The starting design was a 93-residue helical minibinder against the EIIA component of the ascorbate-specific phosphotransferase system (PTS) from Bacillota. All structures and outcomes were computed predictions, and nothing was measured in the laboratory.

Target sequence: MLSDLLNAHTIQVEDGSAYTWEDAIRKAAQPLIDLKFVETAYVDSMIDVVKEEGPYINIGPQVALAHARPNDSVHKIGLSLLKTNSSVDLVSEDHPVKLWFVLAATDSNSHLSVIQQLMTVLTNNDILNKLLEAPTVDAVMDALDEADEAEQ

Starting design: SELERTMAKVLKVLNLILRRAERVAAAAEAAGDNKPLDIEVEQKVNQLQIILDFVDDVEEFDDDKDFMRQIEKIRKRVQKLKKFLARRRAARQ

Predicted structure:
């Protein structure tokens, strides 16, 4: 469940209007760096791949999932979320994003579990809209709790 | 086993996303010039590619020939979606 992976320490809600997409990824990852789940180099590699490959992390309307292969710079499984009130264009204006997920994955099973749970949110318009409109961390957590209950 | 359950989850998720992507691509084709539907296909292809990249990273999966055969069929369908997107971008130029 996404509500099992995210909590008040790993969820942020900010304005975002002054952010570049690189800023958004770094800010979204900061709680995982602070918790020592990942090193800054892991986040740098995520950004470098987007620069090289384009906006491949855009996985739904207003949603990005930044990730990189497990390596020596990731130490624990973790998920963080930055919700911005203003959309930030990921690379180009065709890919506006308000929900910036960062996945620290130590194995493929945890990565696949996160994708499956994100797909549940992406296909539930009511939950997705609540996340996109959430003005606070508590509102984000409430929407995630609702998503978990709907899966029950 | 845990490995077998993981492989089953991988195939279930890939097939679900793939069927949805193919439905959106068919809708985009029927609609003619429709950039929002093309972007939706692109987003679903991005979901698929993320999962396929992690399949490549798990050495234990390589030992299950039936699983890897199913993954290869899925890769071929993902490649068709990528070619669809490339044709749509070219037509938009």
């Amino acid at each position: 469940m996404l509500s099992d992976l995210l909590n008040a320490h790993t969820i942020q809600v900010e304005d975002g209007s002054a952010y570049t997409w690189e800023d958004a990824i770094r800010k979204a990852a900061q709680p995982l760096i602070d918790l020592k789940f990942v090193e800054t180099a892991y986040v740098d590699s995520m950004i470098d791949v987007v620069k090289e490959e384009g906006p491949y992390i855009n996985i739904g309307p207003q949603v990005a999932l930044a990730h990189a292969r497990p390596n020596d710079s990731v130490h624990k499984i973790g998920l963080s979320l930055l919700k911005t009130n203003s959309s930030v264009d990921l690379v180009s204006e065709d890919h506006p994003v308000k929900l910036w997920f960062v996945l620290a994955a130590t194995d493929s099973n945890s990565h696949l579990s996160v994708i499956q749970q994100l797909m549940t949110v992406l296909t539930n318009n009511d939950i997705l809209n609540k996340l996109l409109e959430a003005p606070t961390v508590d509102a984000v957590m409430d929407a995630l709790d609702e998503a978990d209950e709907a899966e029950q | 086993s845990e490995l077998e359950r993981t492989m089953a989850k991988v195939l279930k998720v890939l097939n679900l996303i793939l069927r949805r992507a193919e439905r959106v691509a068919a809708a985009a084709e029927a609609a003619g010039d429709n950039k929002p539907l093309d972007i939706e296909v692109e987003q679903k292809v991005n979901q698929l590619q993320i999962i396929l990249d992690f399949v490549d990273d798990v050495e234990e999966f390589d030992d299950d020939k039936d699983f890897m055969r199913q993954i290869e069929k899925i890769r071929k369908r993902v490649q068709k979606l990528k070619k669809f997107l490339a044709r749509r971008r070219a037509a938009r130029q």

The binder met the target mainly through two helices. On helix 1, Val10, Val13, Ile17 and Arg20 lay along a target helix, against Leu112, Gln116, Met119 and Thr123, respectively. On helix 2, Gln43, Asn46 and Gln47 hydrogen-bonded to the target loop containing Tyr56, Asn58 and Ile59, while binder Ile50 and Phe54 covered a patch formed by target His67, His111 and Ile115. At one end of the interface, binder Lys35 formed a salt bridge with target Asp94, which binder Ile39 also touched. At the other, binder Asp57 paired with target Arg69.

## Mutant 1: Asn46→Trp

With Asn46→Trp, predicted affinity fell far below that of the starting design. This helix 2 asparagine had hydrogen-bonded to the backbone of target Tyr56 and Asn58. Tryptophan lost those bonds and rested against target Pro55, Tyr56 and Asn58. Its large ring was probably difficult to accommodate so close to the loop, and the mutation was dropped.

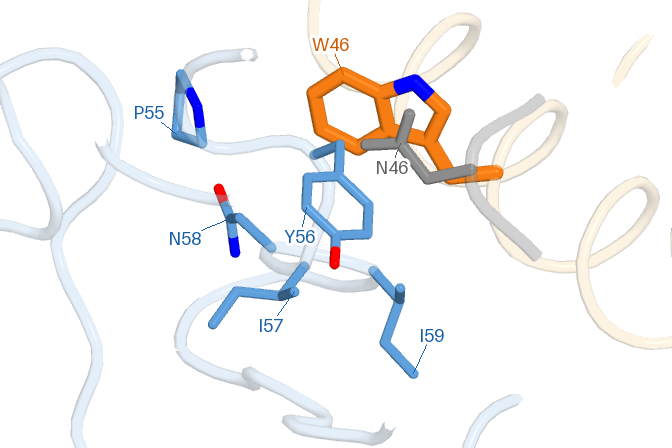
Binder Asn46→Trp beside target Pro55, Tyr56 and Asn58, with the old side chain gray, the new one orange and target residues blue. Here and below, any dashes link polar atoms that lie close in one sampled model; the description keeps to bonds found in a majority of the models.

## Mutant 2: Ile39→Met

The sequence containing Ile39→Met was predicted to bind about as tightly as the starting design. The longer, more flexible methionine touched target His95 instead of Asp94, and binder Glu42 gained a hydrogen bond to the same histidine. The exchange appeared roughly even, and Ile39 stayed.

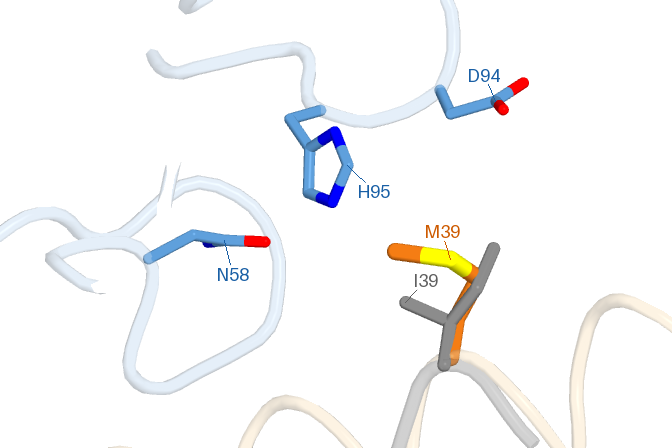
Binder Ile39→Met with target Asn58, Asp94 and His95.

## Mutant 3: Arg20→Lys

Arg20→Lys left the modelled strength of the interaction essentially unchanged. Lysine preserved the positive charge on helix 1 but lost arginine's contact with target Thr123, while binder Lys35 settled against target Asp94. The mutation was not carried forward.

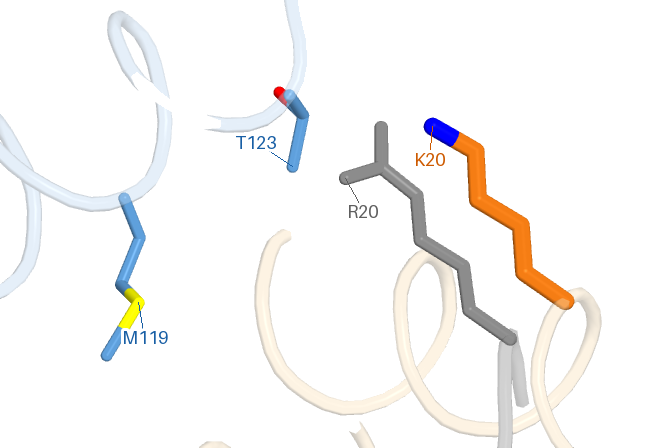
Binder Arg20→Lys with target Met119 and Thr123.

## Mutant 4: Arg20→His

Predicted binding of the Arg20→His mutant paralleled that of the starting design. Like lysine, histidine gave up target Thr123 and found no stable partner. Because histidine is mostly uncharged, this suggested that neither the contact nor the charge mattered much here. Arg20 remained.

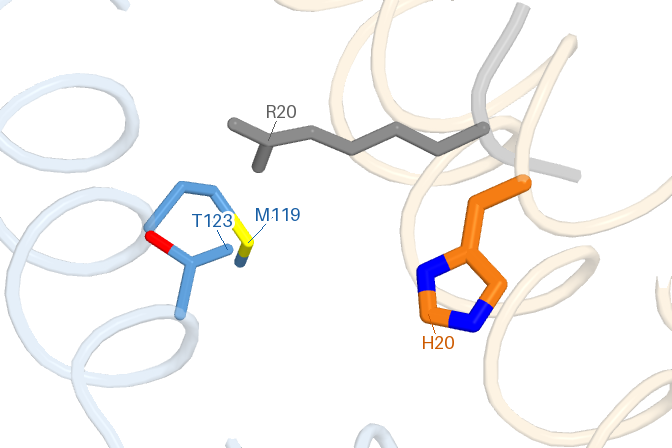
Binder Arg20→His with target Met119 and Thr123.

## Mutant 5: Ile39→Leu

Ile39→Leu produced a binder expected to be about as tight as the starting design. Isoleucine had rested on target Asp94, whereas leucine only grazed Asn58, Asp94 and His95. Binder Glu42 again gained a hydrogen bond to target His95. The exact shape of this hydrophobic side chain seemed unimportant, and the starting design remained the best so far.

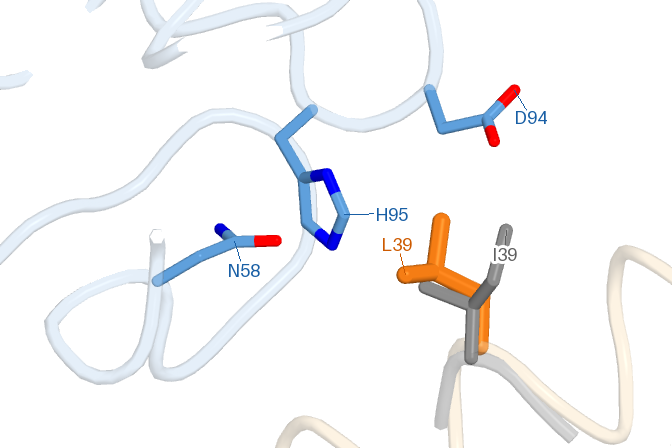
Binder Ile39→Leu with target Asn58, Asp94 and His95.

## Mutant 6: Val13→Gln

For predicted binding, Val13→Gln was beneficial. Valine on helix 1 had touched only target Gln116. Glutamine kept that contact, hydrogen-bonded to the same residue's backbone and reached target Met119. Elsewhere, binder Lys35 came to lie against target Asp94. A longer side chain with a polar tip probably spanned the gap between the helices better, and this mutant became the best design so far.

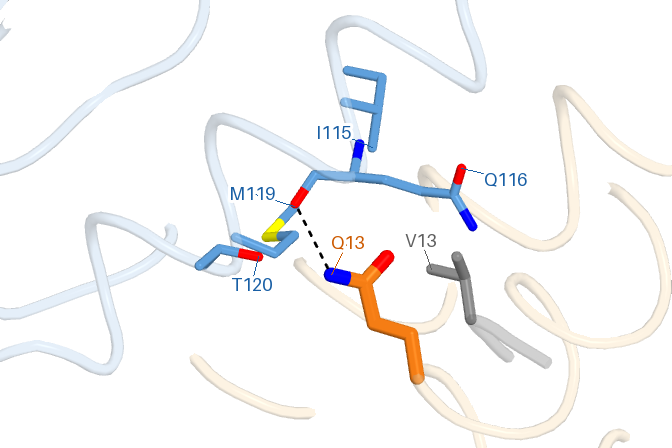
Binder Val13→Gln with target Ile115, Gln116, Met119 and Thr120.

## Mutant 7: Thr6→Leu and Phe54→Ala

With Thr6→Leu and Phe54→Ala together, predicted affinity improved over the best design so far. On helix 1, threonine had made no persistent contact, whereas leucine lay against target Leu112 and Ser113. On helix 2, phenylalanine had touched target His111, Leu112 and Ile115, and alanine retained only Leu112. Binder Gln13 also gained a hydrogen bond to target Thr120, while binder Lys9 and Asn46 reached target Gln116 and Ile59, respectively.

Either added hydrophobic contact or removal of a bulky ring could have helped the helices settle, but this mutant did not separate the two. Both mutations were carried forward with Gln13.

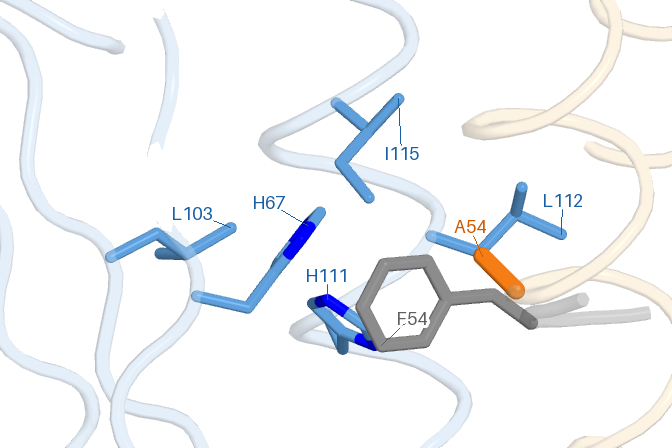
Binder Phe54→Ala with target His67, His111, Leu112 and Ile115.

## Mutant 8: Arg20→Ala

The sequence containing Arg20→Ala was computed to bind about as tightly as the best design so far. Arginine by now only brushed target Thr123, and alanine made no lasting contact. Together with the lysine and histidine results, this suggested a dispensable side chain. The mutation was not adopted.

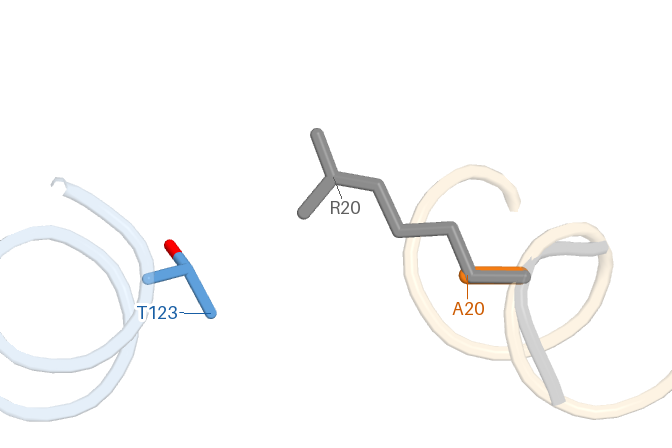
Binder Arg20→Ala with target Thr123.

## Mutant 9: Ile39→Leu and Asn46→Ala

Combining Ile39→Leu with Asn46→Ala left predicted binding strength about the same. Leucine again traded contact with target Asp94 for glancing ones. Alanine kept target Ile59 but lost asparagine's contact with Tyr56 and its hydrogen bonds to the loop backbone. Binder Asp57 regained its salt bridge with target Arg69, while binder Lys35 and Glu42 lost contacts at target Asp94 and His95.

Unless other changes compensated, the Asn46 hydrogen bonds were not essential, which pointed to bulk as the likelier problem with tryptophan. Neither mutation was kept.

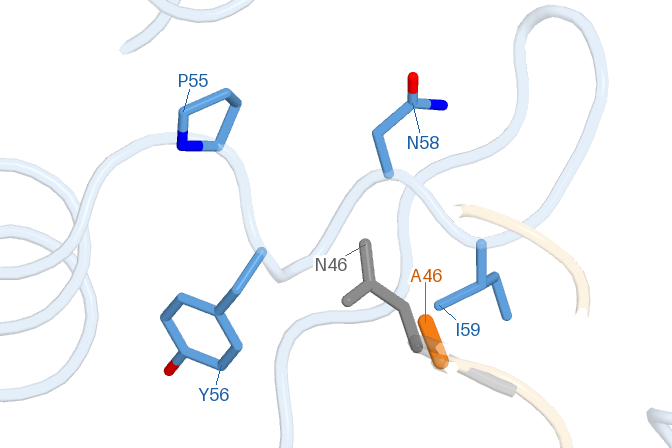
Binder Asn46→Ala with target Tyr56, Asn58 and Ile59.

## Mutant 10: Leu6→Glu

The Leu6→Glu mutant roughly matched the best design so far in predicted binding. The charged glutamate lost leucine's contacts with target Leu112 and Ser113. Binder Gln13 gained a hydrogen bond to target Gln116 but left Met119, binder Lys9 left target Gln116, and binder Gln47 reached target Leu122. Leu6 stayed, although its contacts did not appear necessary.

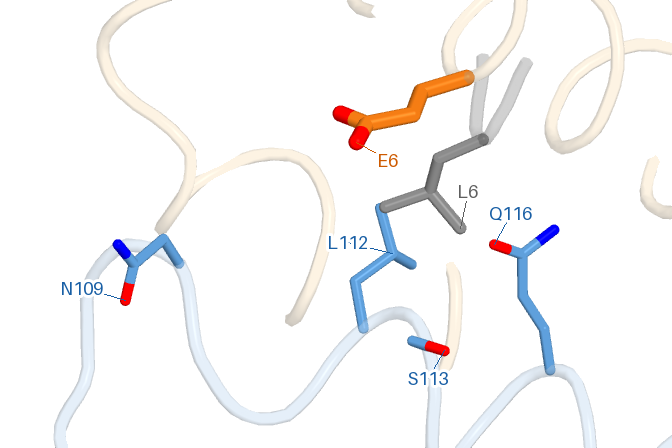
Binder Leu6→Glu with target Asn109, Leu112, Ser113 and Gln116.

## Mutant 11: Gln43→Asn and Ala54→Leu

Gln43→Asn with Ala54→Leu gave a binder predicted to be far looser than the best design so far. Asparagine, a carbon shorter than glutamine, still touched target Asn58, Ile59 and Gly60 but lost the hydrogen bond to Asn58. Leucine extended beyond target Leu112 to Leu103, His111 and Ile115, with a backbone hydrogen bond to His111. Helix 1 contacts also shifted, and binder Gln13 lost its bond to target Thr120.

Shorter reach at position 43, renewed bulk at position 54, or both might explain the decline. The pair was discarded.

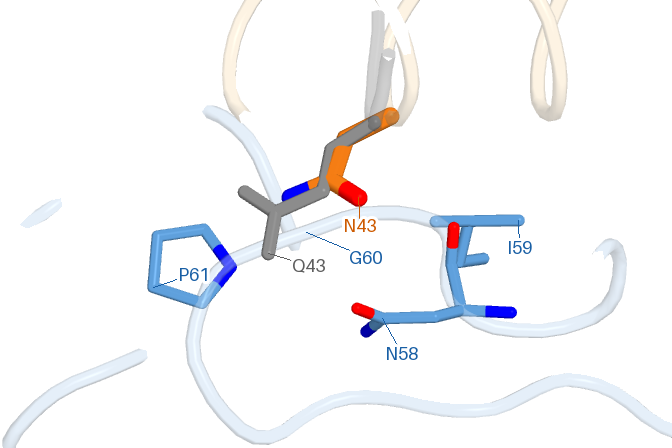
Binder Gln43→Asn with target Asn58, Ile59, Gly60 and Pro61.

## Mutant 12: Asp57→Ser

For predicted binding, Asp57→Ser was neutral. In the best design so far, this helix 2 aspartate made a backbone hydrogen bond to target Ser108. Serine touched target Asp107 instead, and binder Gln13 lost contact with target Met119. A negative charge seemed optional here, and Asp57 was left in place.

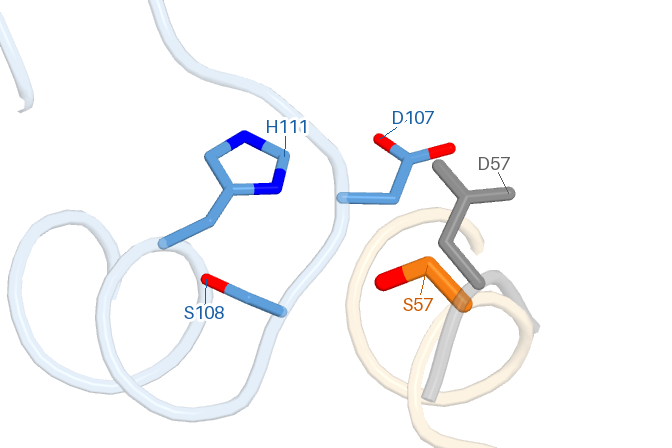
Binder Asp57→Ser with target Asp107, Ser108 and His111.

## Mutant 13: Gln13→Asp and Asn46→Pro

With Gln13→Asp and Asn46→Pro, predicted affinity diminished relative to the best design so far. Aspartate lost glutamine's hydrogen bonds to target Gln116 and Thr120 and only skimmed Gln116 and Met119. Proline touched target Ile59 but lost the bonds to Tyr56 and Asn58. Among other shifts, binder Leu6 left target Leu112 and Ser113.

Aspartate may have been too short to bridge the helices, and proline tends to distort a helix, so either could have been responsible. Neither was retained.

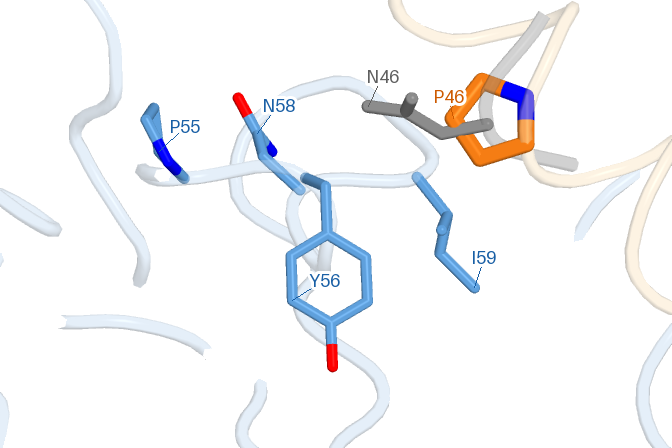
Binder Asn46→Pro with target Tyr56, Asn58 and Ile59.

## Mutant 14: Leu6→Tyr

The sequence containing Leu6→Tyr bound with essentially unchanged predicted tightness. Tyrosine kept target Leu112, lost Ser113 and hydrogen-bonded to the backbone of target Asn109. Binder Lys9 and Gln13 changed contacts as they had with glutamate. Position 6 thus tolerated aliphatic, acidic and aromatic side chains, and leucine remained.

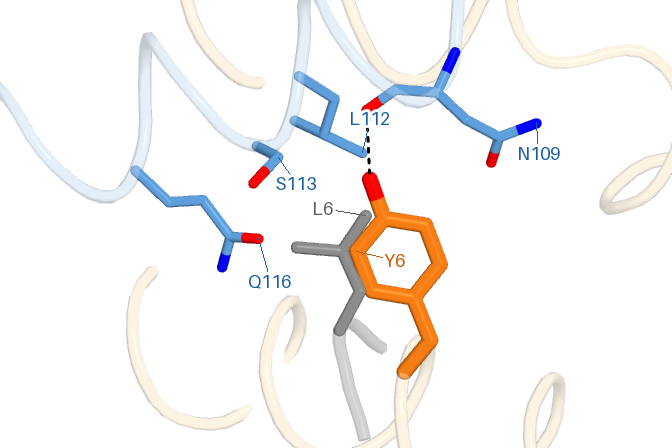
Binder Leu6→Tyr with target Asn109, Leu112 and Ser113.

## Mutant 15: Lys35→Gly

Lys35→Gly had little effect on the modelled strength of the interaction. This loop lysine had lain against target Asp94 and formed a salt bridge with it, and glycine did neither. Charge pairs at an interface's edge often contribute little because water competes for them, which may have applied here. Lys35 was kept.

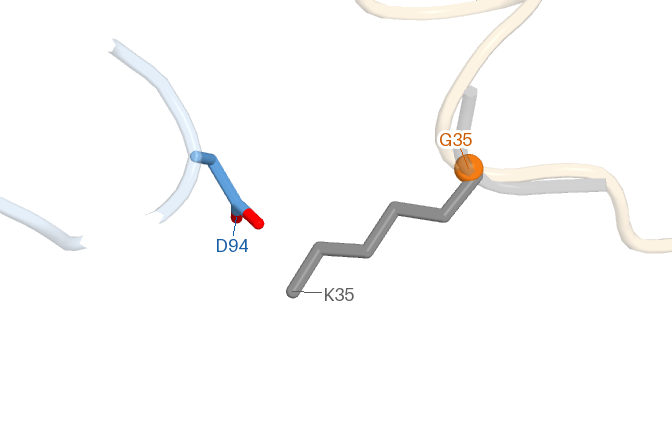
Binder Lys35→Gly with target Asp94.

## Mutant 16: Gln47→Ala

The Gln47→Ala mutant outperformed the best design so far in predicted binding. Alanine on helix 2 lost glutamine's hydrogen bond to the backbone of target Ile59 but stayed against Ile59 and Met119. Binder Leu6 reached target Gln116, and binder Asp57 regained its salt bridge with target Arg69. Binder Glu42 lost its bond to target His95, and binder Ile50 left target Leu65 and Met119.

These contacts alone did not explain the gain. A small, helix-favoring residue may have suited the hydrophobic neighbors better than a polar amide. The mutation was carried forward.

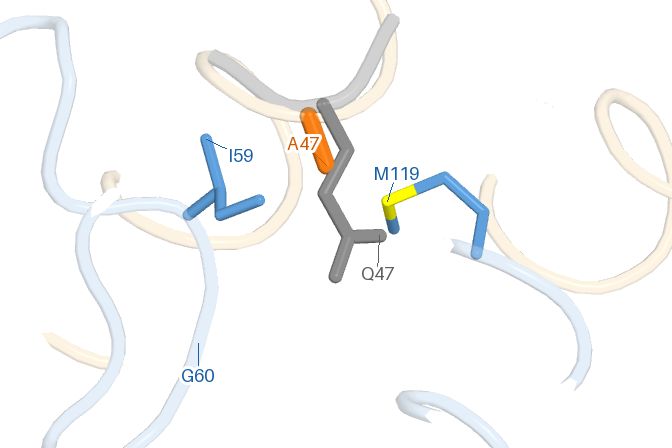
Binder Gln47→Ala with target Ile59, Gly60 and Met119.

## The final design

Mutant 16 was the best overall. It carried Thr6→Leu, Val13→Gln, Gln47→Ala and Phe54→Ala, had a confidently modelled interface, and ranked far above the starting design in predicted binding.

Final design: SELERLMAKVLKQLNLILRRAERVAAAAEAAGDNKPLDIEVEQKVNALQIILDAVDDVEEFDDDKDFMRQIEKIRKRVQKLKKFLARRRAARQ

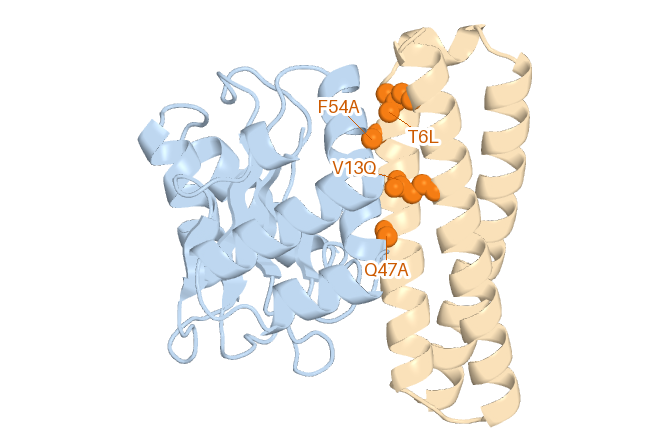
The final complex, with the target pale blue, the binder pale orange and side chains that differ from the start as orange spheres.

## What the predictions favored

The predictions favored two binder helices covering the target helix from Leu112 to Thr123 and the target loop from Tyr56 to Gly60. Hydrophobic binder residues, including Val10, Ile50, Ile51, Val55, Val58 and Phe61, covered target Leu112, Ile115 and Met119, although these six were never varied. The clearest preferences were for glutamine at binder position 13, long enough to hydrogen-bond to the target helix, and alanine at position 47, against target Ile59 and Met119. Gln43 and Ala54 were also favored in the binder, but only on evidence from paired mutations.

Binder positions 6, 20, 35, 39 and 57 tolerated the alternatives tried, and extra contacts did not reliably improve predicted affinity. Position 46 accepted asparagine or, in a paired mutant, alanine. The predictions argued against a bulky ring there, against Asp13 combined with Pro46, and against shortening Gln43 while enlarging Ala54.